Target, a YCII-related domain-containing protein from Actinomycetes: MRFLLMHRLDESASEAWNPSPEFVARMGGLVEDWINRGILITAEGVHPSAKGARVRKEHGAAVSATDGPFTEAKEVIGGFVLINAADRAEAVAHAAQYADLFDAVEVEVRQVVEFEDLPA

Starting nanobody, numbered sequentially rather than by an antibody scheme: QVQLVESGGGLVQPGGSLRLSCAASGFRFRIYNMNWVRQPPGKGLEWVSAIFFMWGSTYYADSVEGRFTIIRDNDKKMVYLQMTSLKTEDTAVYYCARVPYILTEDTVNGLDPEGQGTQVTVSS

Modelled complex:
């Protein structure tokens, strides 16, 4: 099974998007371990919300777009990781290991839909 | 498989500038921290610079900070080292290195460079 790990960070934190060398070293070690164990499929970071936008379509309305930064949001998407795991419990255990690298983070764990999961 | 091909070295005078390039292939470039290391004549490897894969934060050895800039291009699978205000002490063979870790002075000497390197010579 594949799981999306989407993490959210507080942009106001002093080390957000400018992490310590220690954090970078620990993240690199985790990534290598996950590559060697076949856990990691891919990972990407995203820029702070100032380089982003939201696009909305509400029922009965035209599509709208709002440029960042997202000043009303406490936390914003900082990146994602796509992993292999046997089940949700294992994916959550991997997500906990990932989250433990941060001073503060939320990691949302979501199972990816497989072709075999779709209705006939 | 893994290939790192360094280029852009040459002979320059003190105070000069060079831009080194590293072409990467055969591995998942986007998820690796990329590093520059160098080997001065008759010496071991020295760590020079690193760039974090996730957000692109950059790190430099004290000896080069303010003079060198590391740049990565994930789409082209390239790493660059922009060198300015070059000194004779910068004379070395320069290698790019992919590792999951940030190299330190304690760990850099265990590295076996994967590429051929590119020679930088700073001389009057």
């Amino acid at each position: 099974m594949r799981f999306l790990l989407m993490h959210r960070l507080d942009e106001s934190a002093s080390e957000a998007w400018n992490p310590s060398p220690e954090f970078v070293a620990r993240m690199g070690g985790l990534v290598e371990d996950w590559i060697n164990r076949g856990i990691l499929i891919t990972a990407e970071g995203v820029h702070p919300s100032a380089k982003g936008a939201r696009v909305r379509k509400e029922h009965g309305a035209a599509v709208s777009a709002t440029d960042g930064p997202f000043t009303e949001a406490k936390e914003v998407i900082g990146g994602f990781v796509l992993i292999n795991a046997a089940d949700r419990a294992e994916a959550v255990a991997h997500a906990a290991q990932y989250a433990d690298l941060f001073d503060a983070v939320e990691v949302e764990v979501r199972q990816v839909v497989e072709f075999e999961d779709l209705p006939a | 498989q893994v290939q790192l091909v360094e280029s852009g070295g040459g002979l320059v005078q003190p105070g000069g500038s060079l831009r080194l390039s590293c072409a990467a292939s055969g591995f998942r470039f986007r998820i690796y921290n990329m590093n520059w290391v160098r080997q001065p004549p008759g010496k071991g490897l020295e760590w020079v610079s690193a760039i974090f894969f996730m957000w692109g934060s950059t790190y430099y050895a004290d000896s080069v900070e303010g003079r060198f800039t590391i740049i990565r291009d994930n789409d082209k699978k390239m790493v660059y080292l922009q060198m300015t205000s070059l000194k004779t002490e910068d004379t070395a063979v320069y290698y790019c290195a992919r590792v999951p870790y940030i190299l330190t002075e304690d760990t850099v000497n265990g590295l076996d460079p994967e590429g051929q390197g590119t020679q930088v010579t700073v001389s009057s």

All structures here were modelled, and every effect on binding is a prediction, not a measurement.

## Design 1: R30S/W55F

For the binder in complex with the target, R30S/W55F was predicted to reduce affinity. Binder Arg30 had formed a salt bridge with target Glu44, whereas Ser30 made no steady contact. Binder Trp55 had rested against target Leu9, Trp17, Pro19, Phe23 and Gly45 and hydrogen-bonded to the backbone of Gly78. Phe55, smaller and without a ring NH, kept only Trp17, Pro19 and Gly45.

New contacts from binder Met54 to target Met27 and binder Ser57 to target Pro19 apparently did not compensate, though the cost could not be divided between the edits. The starting nanobody remained the parent sequence, the best so far and the base for the next edit.

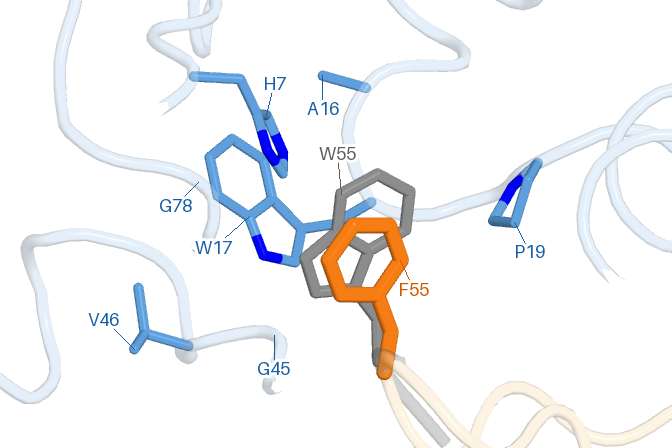
W55F, with the old side chain in gray, the new one in orange and target residues including Trp17, Pro19, Gly45 and Gly78 in blue. Only one of the repeated predictions is pictured each time, with dashes for its possible hydrogen bonds; a bond that most other predictions lack is treated as absent in the text.

## Design 2: F52V/P100Y

Here F52V/P100Y was examined, and predicted binding was greatly diminished. Binder Phe52 had lain against target Pro19, Phe23, Val24 and Met27, and binder Pro100 against target Gly28 and Glu32. The variant could not be placed reliably on the target, leaving no new contacts to read. Valine may have been too short to cover the hydrophobic patch under Phe52, but the effect of Tyr100 was not separated from this. Neither edit was kept.

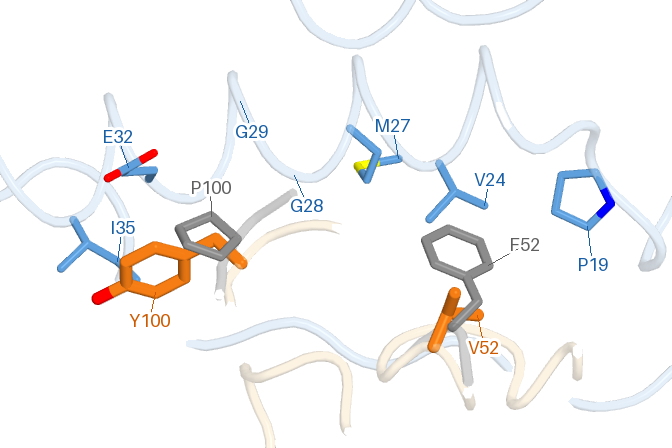
F52V and P100Y, with target Pro19, Val24, Met27, Gly28 and Glu32.

## Design 3: R28T/W55G

With R28T/W55G, modelled binding came out far weaker than for the parent sequence. Binder Arg28 had hydrogen-bonded to the backbone of target Leu40 and Ile41, a reach that threonine would struggle to match. Glycine at binder position 55 removed the whole ring system that had sat among target Trp17, Pro19 and their neighbours. Losing so much nonpolar surface was a plausible cause, although no dependable complex emerged to check it against. The pair was dropped.

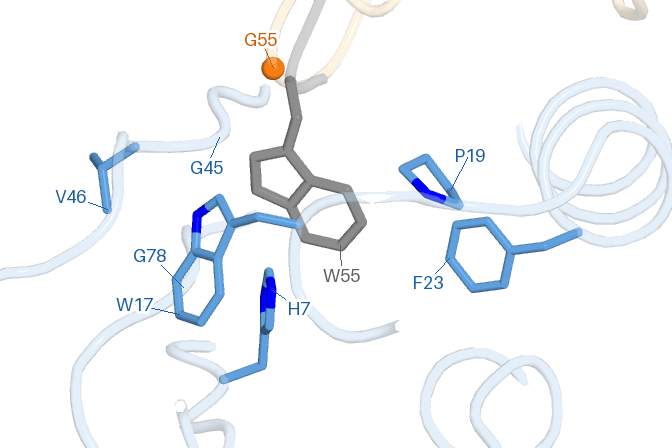
W55G, with target His7, Trp17, Pro19, Phe23, Gly45 and Gly78.

## Design 4: Y101G

Under Y101G, interaction with the target was predicted to be favoured. Binder Tyr101 had leaned on Gly28 and Gly29 in a target helix, while Gly101 only grazed target Val24 and Ala25. Elsewhere, binder Ile31 gained contact with target Val31, and binder Met54 with target Met27.

Removing the bulky ring, or adding glycine's backbone freedom, may have let the surrounding binder residues settle better against the helix. Y101G was carried into the parent sequence.

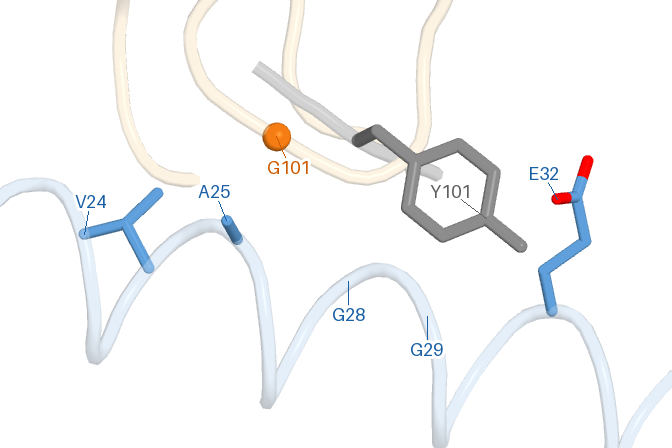
Y101G, with target Val24, Ala25, Gly28, Gly29 and Glu32.

## Design 5: N33F/G101Y

Set against the parent sequence, N33F/G101Y was predicted to bind far more weakly. Binder Asn33 had hydrogen-bonded to the backbone of target Val24, which a phenylalanine side chain cannot do, and the variant had no trustworthy binding geometry. G101Y restored the starting tyrosine and presumably gave back the previous gain. Since the starting nanobody had formed an interface with that tyrosine, bulk at position 33 probably did further harm. Both edits were discarded.

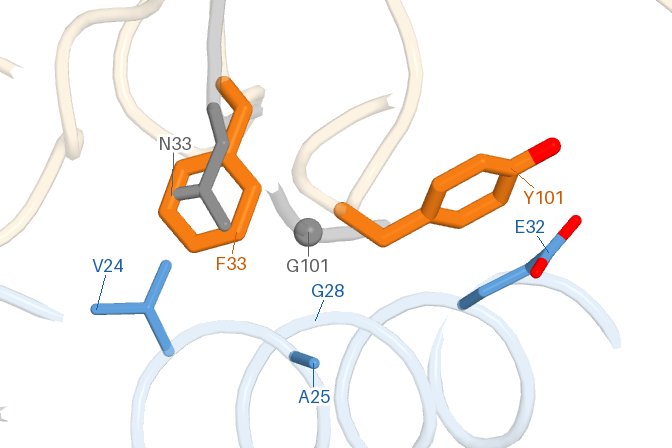
N33F and G101Y, with target Val24, Ala25, Gly28 and Glu32.

## Design 6: F52E/G101I

In the modelled complex, F52E/G101I was a strongly affinity-reducing change. The binder's placement became uncertain, so any explanation rested on the old contacts. Glutamate at binder position 52 would have brought a charge onto the nonpolar surface of target Pro19, Phe23, Val24 and Met27. Isoleucine at 101 would have added a branched side chain where glycine skimmed the target helix. Either could have been responsible, and the parent sequence stood.

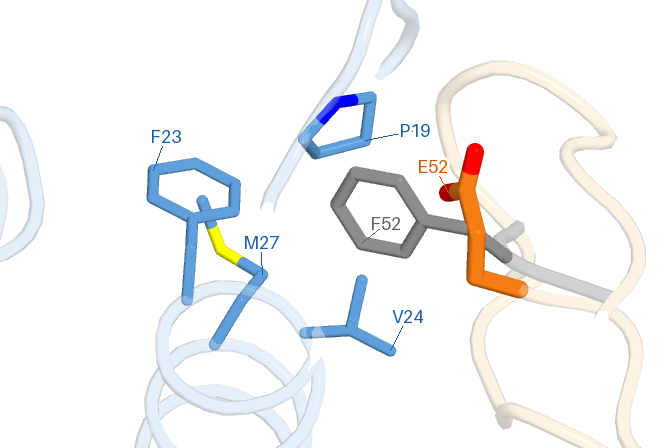
F52E, with target Pro19, Phe23, Val24 and Met27.

## Design 7: R28M

R28M was examined next, and it left predicted binding essentially unaffected. Binder Arg28's hydrogen bonds to the backbone of target Leu40 and Ile41 gave way to a faint contact between the methionine and Ile41. Binder Trp55 also lost its contact with target Phe23. The arginine's bonds therefore seemed to add little net benefit, perhaps because water can satisfy the same groups. With nothing gained, Arg28 stayed.

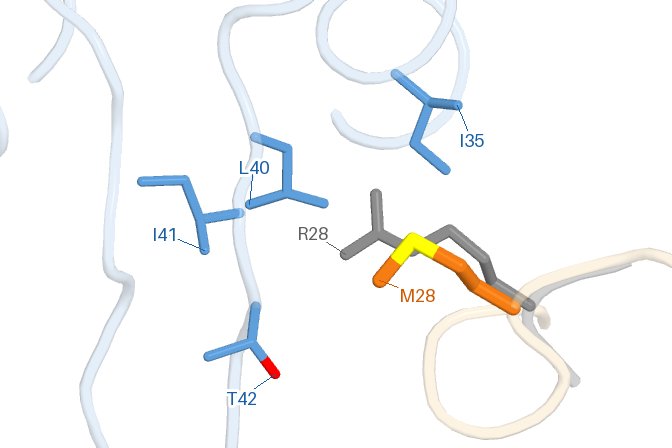
R28M, with target Ile35, Leu40, Ile41 and Thr42.

## Design 8: F52G/F53G

With F52G/F53G, computed binding came out much weaker than for the parent sequence. Binder Phe52 had covered the target patch around Phe23 and Val24, and binder Phe53 had extended that cover across target Met27 and Val31. Without the rings, no convincing bound arrangement was found. Adjacent glycines probably both stripped away hydrophobic surface and loosened the loop, though the share of each position was unknown. The edits were not retained.

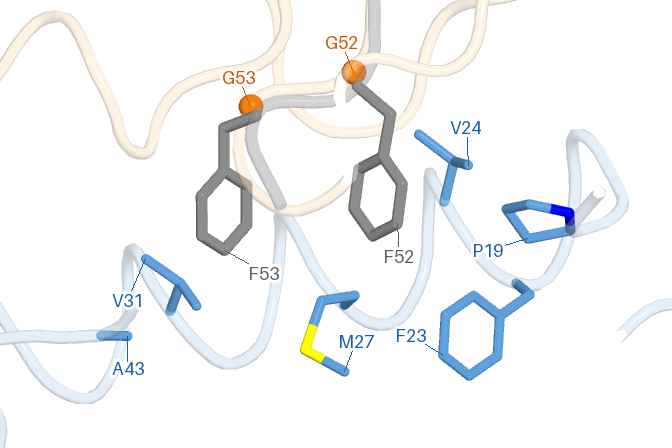
F52G and F53G, with target Pro19, Phe23, Val24, Met27, Val31 and Ala43.

## Design 9: N33F/W55L

Under N33F/W55L, the interaction was expected to be heavily disfavoured. The model gave no reliable position for the binder. Both edits removed a side chain that had hydrogen-bonded to target backbone, binder Asn33 to Val24 and binder Trp55 to Gly78. Leucine is hydrophobic but also lacks tryptophan's broad, flat face. Because N33F had already appeared in a poor design, the loss could not be assigned to Leu55 alone. The parent sequence was unchanged.

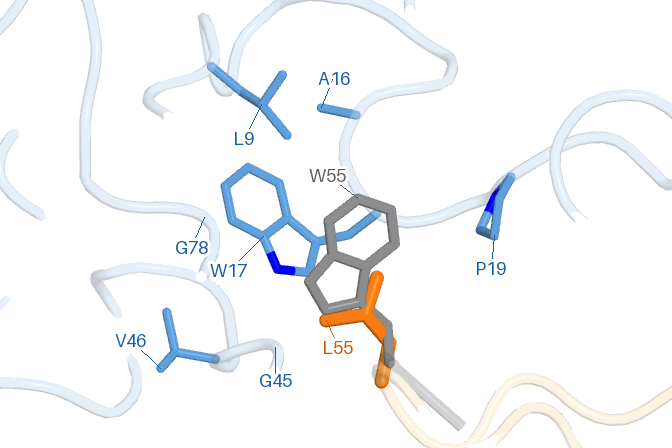
W55L, with target Leu9, Trp17, Pro19, Gly45 and Gly78.

## Design 10: S57D

Compared with the parent sequence, S57D was predicted to bind more weakly. Binder Ser57 had only brushed target Trp17, Asn18 and Pro19, whereas Asp57 sat more firmly against Pro19. The contacts alone did not explain the decline. One possibility was that the carboxylate lost some surrounding water beside the proline without finding a charged partner. Ser57 was kept.

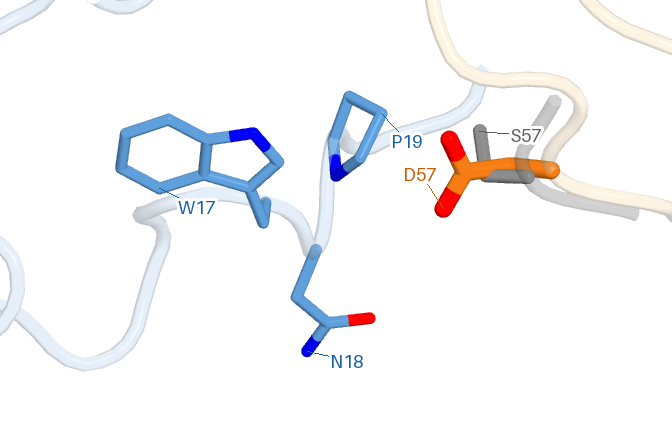
S57D, with target Trp17, Asn18 and Pro19.

## Design 11: R30H/I31L

For the binder on its target, R30H/I31L was predicted to enhance affinity. Binder position 30 exchanged arginine's salt bridge with target Glu44 for a histidine hydrogen bond to target Thr42. Binder Ile31 had touched Val31 and Ile35 on the target helix. Leu31 kept Ile35 and reached target Leu40, Thr42 and Ala43.

Leucine branches farther from the backbone than isoleucine, which may have suited the stretch where the target's loop enters a strand. The salt bridge was evidently dispensable in this setting, but neither edit could be credited alone. Both joined Y101G in the parent sequence.

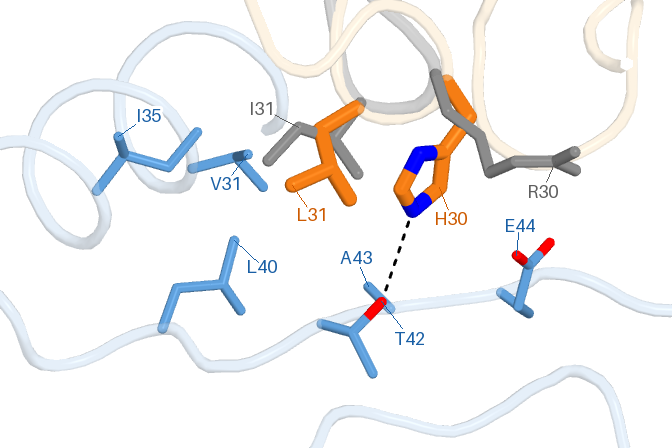
R30H and I31L, with target Val31, Ile35, Leu40, Thr42, Ala43 and Glu44.

## Design 12: Y59F/P100F

When Y59F/P100F was examined, predicted binding was enhanced. In the parent sequence, binder Pro100 had contacted only target Gly28, while Phe100 spread over Gly28, Val31, Glu32 and Ile35. A glycine leaves a shallow hollow on a helix, and the ring plausibly filled it. Binder Phe59 lost the tyrosine's hydrogen bond to the backbone of target Pro19 but lay against that residue, as well as Pro21 and Val24.

Binder Met54 gained a backbone-to-backbone hydrogen bond with target Gly45, and binder Ser57 and Ile102 gained contacts with target Pro19 and Ala25, respectively. Binder Leu31 and Tyr32 let go of target Ile35, and binder Asn33 lost its bond to target Val24. The gain belonged to the pair of edits, and both were carried forward.

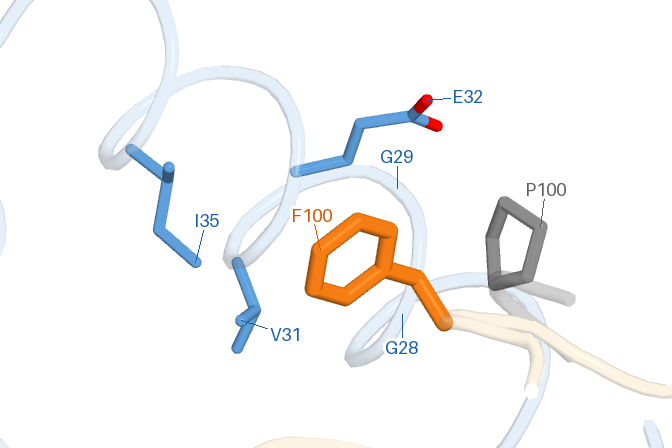
P100F, with target Gly28, Gly29, Val31, Glu32 and Ile35.

## Design 13: F52L/F100Y

With F52L/F100Y, modelled binding came out weaker than for the parent sequence. Binder Leu52 held target Pro19 and Val24 but no longer reached Phe23 or Met27. Binder Tyr100 met the same target residues as Phe100.

Nearby, binder Leu31 traded target Ala43 for Ile35, binder Met54 traded target Met27 for Glu44 and Gly45, and binder Trp55 lost target Leu9. Thinner hydrophobic cover around position 52 seemed the likelier cause, although a cost from the tyrosine hydroxyl could not be excluded. Neither edit was adopted.

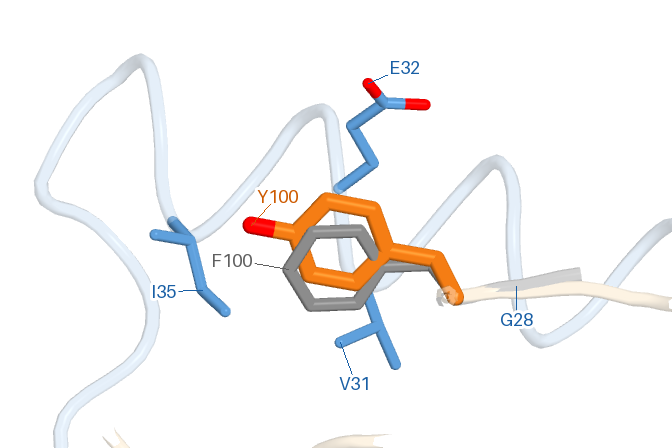
F100Y, with target Gly28, Val31, Glu32 and Ile35.

## Design 14: F100W/G101A

Under F100W/G101A, binding was predicted to be strongly disfavoured. Binder Trp100 stayed on target Gly28 and Glu32 and added a hydrogen bond to Glu32, but gave up the nonpolar contacts with Val31 and Ile35. Binder Ala101 pressed on target Ala25, where glycine had passed lightly over Val24, Ala25 and Gly28.

The backbone bond from binder Met54 to target Gly45 disappeared, as did the contacts of binder Phe59 with target Pro19 and binder Ile102 with target Ala25. These scattered losses suggested that added bulk against the helix had shifted the binder. The pair was set aside.

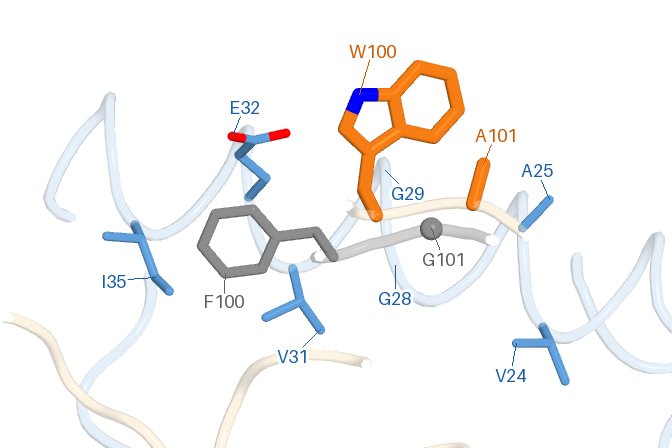
F100W and G101A, with target Val24, Ala25, Gly28, Val31, Glu32 and Ile35.

## Design 15: R28K/N33T

Relative to the parent sequence, R28K/N33T was expected to bind less tightly. Binder Lys28 preserved the hydrogen bond to the backbone of target Ile41, and binder Thr33, like the asparagine before it, made only glancing contact with target Val24. Binder Leu31 gained target Thr42, while binder Ile102 lost target Ala25. These small differences offered no clear explanation, and the edits were not kept.

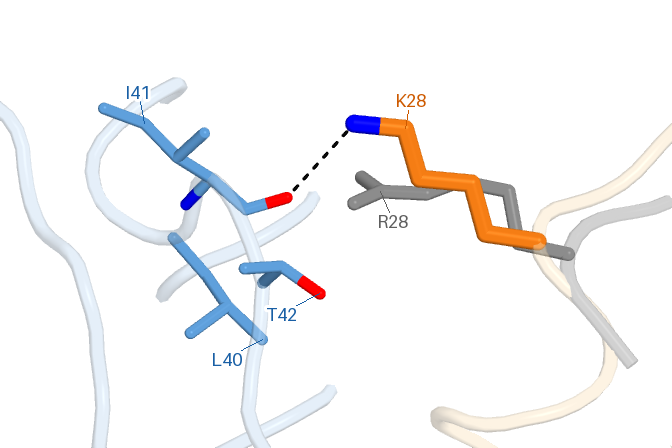
R28K, with target Leu40, Ile41 and Thr42.

## What the predictions favoured

Design 12 was the best overall, carrying R30H/I31L/Y59F/P100F/Y101G. Its interface was modelled with confidence, and its predicted binding was far better than that of the starting nanobody.

Final sequence: QVQLVESGGGLVQPGGSLRLSCAASGFRFHLYNMNWVRQPPGKGLEWVSAIFFMWGSTFYADSVEGRFTIIRDNDKKMVYLQMTSLKTEDTAVYYCARVFGILTEDTVNGLDPEGQGTQVTVSS

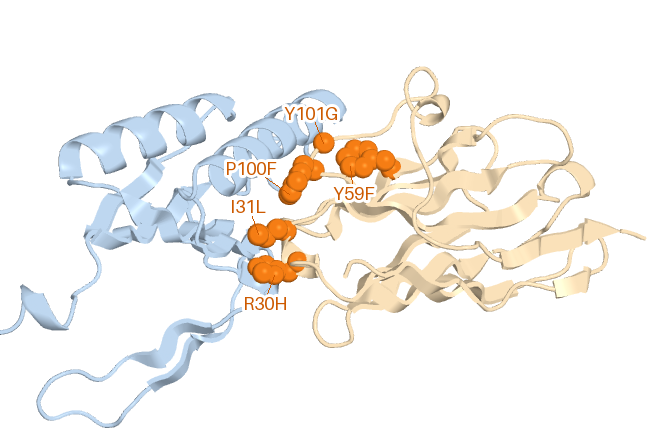
The whole final complex, with the target in pale blue, the binder in pale orange and side chains that differ from the start as orange spheres.

The predictions favoured a largely hydrophobic interface built on aromatic rings. Binder Phe52 and Phe53 covered the target surface from Pro19 to Val31, flanked by binder Phe59 and Ile102 around target Pro21 and Val24. Binder Trp55 sat among target Leu9, Trp17, Pro19, Phe23, Gly45 and Phe102 while bonding to the Gly78 backbone. Beside it, binder Met54 touched target His7 and Met27 and paired with the backbone of Gly45.

Along the target helix, the preferred binder combination was phenylalanine at 100, over target Gly28, followed by glycine at 101. Near target Leu40 to Ala43, it was a hydrogen-bonding histidine at 30 with leucine at 31. Binder position 28 tolerated methionine in place of arginine.

The predictions argued against aspartate at binder position 57 and tyrosine at 101. On the less direct evidence of paired edits, they also argued against shrinking the rings at 52, 53 or 55, placing a charge at 52, replacing Asn33, and enlarging Phe100 and Gly101 together.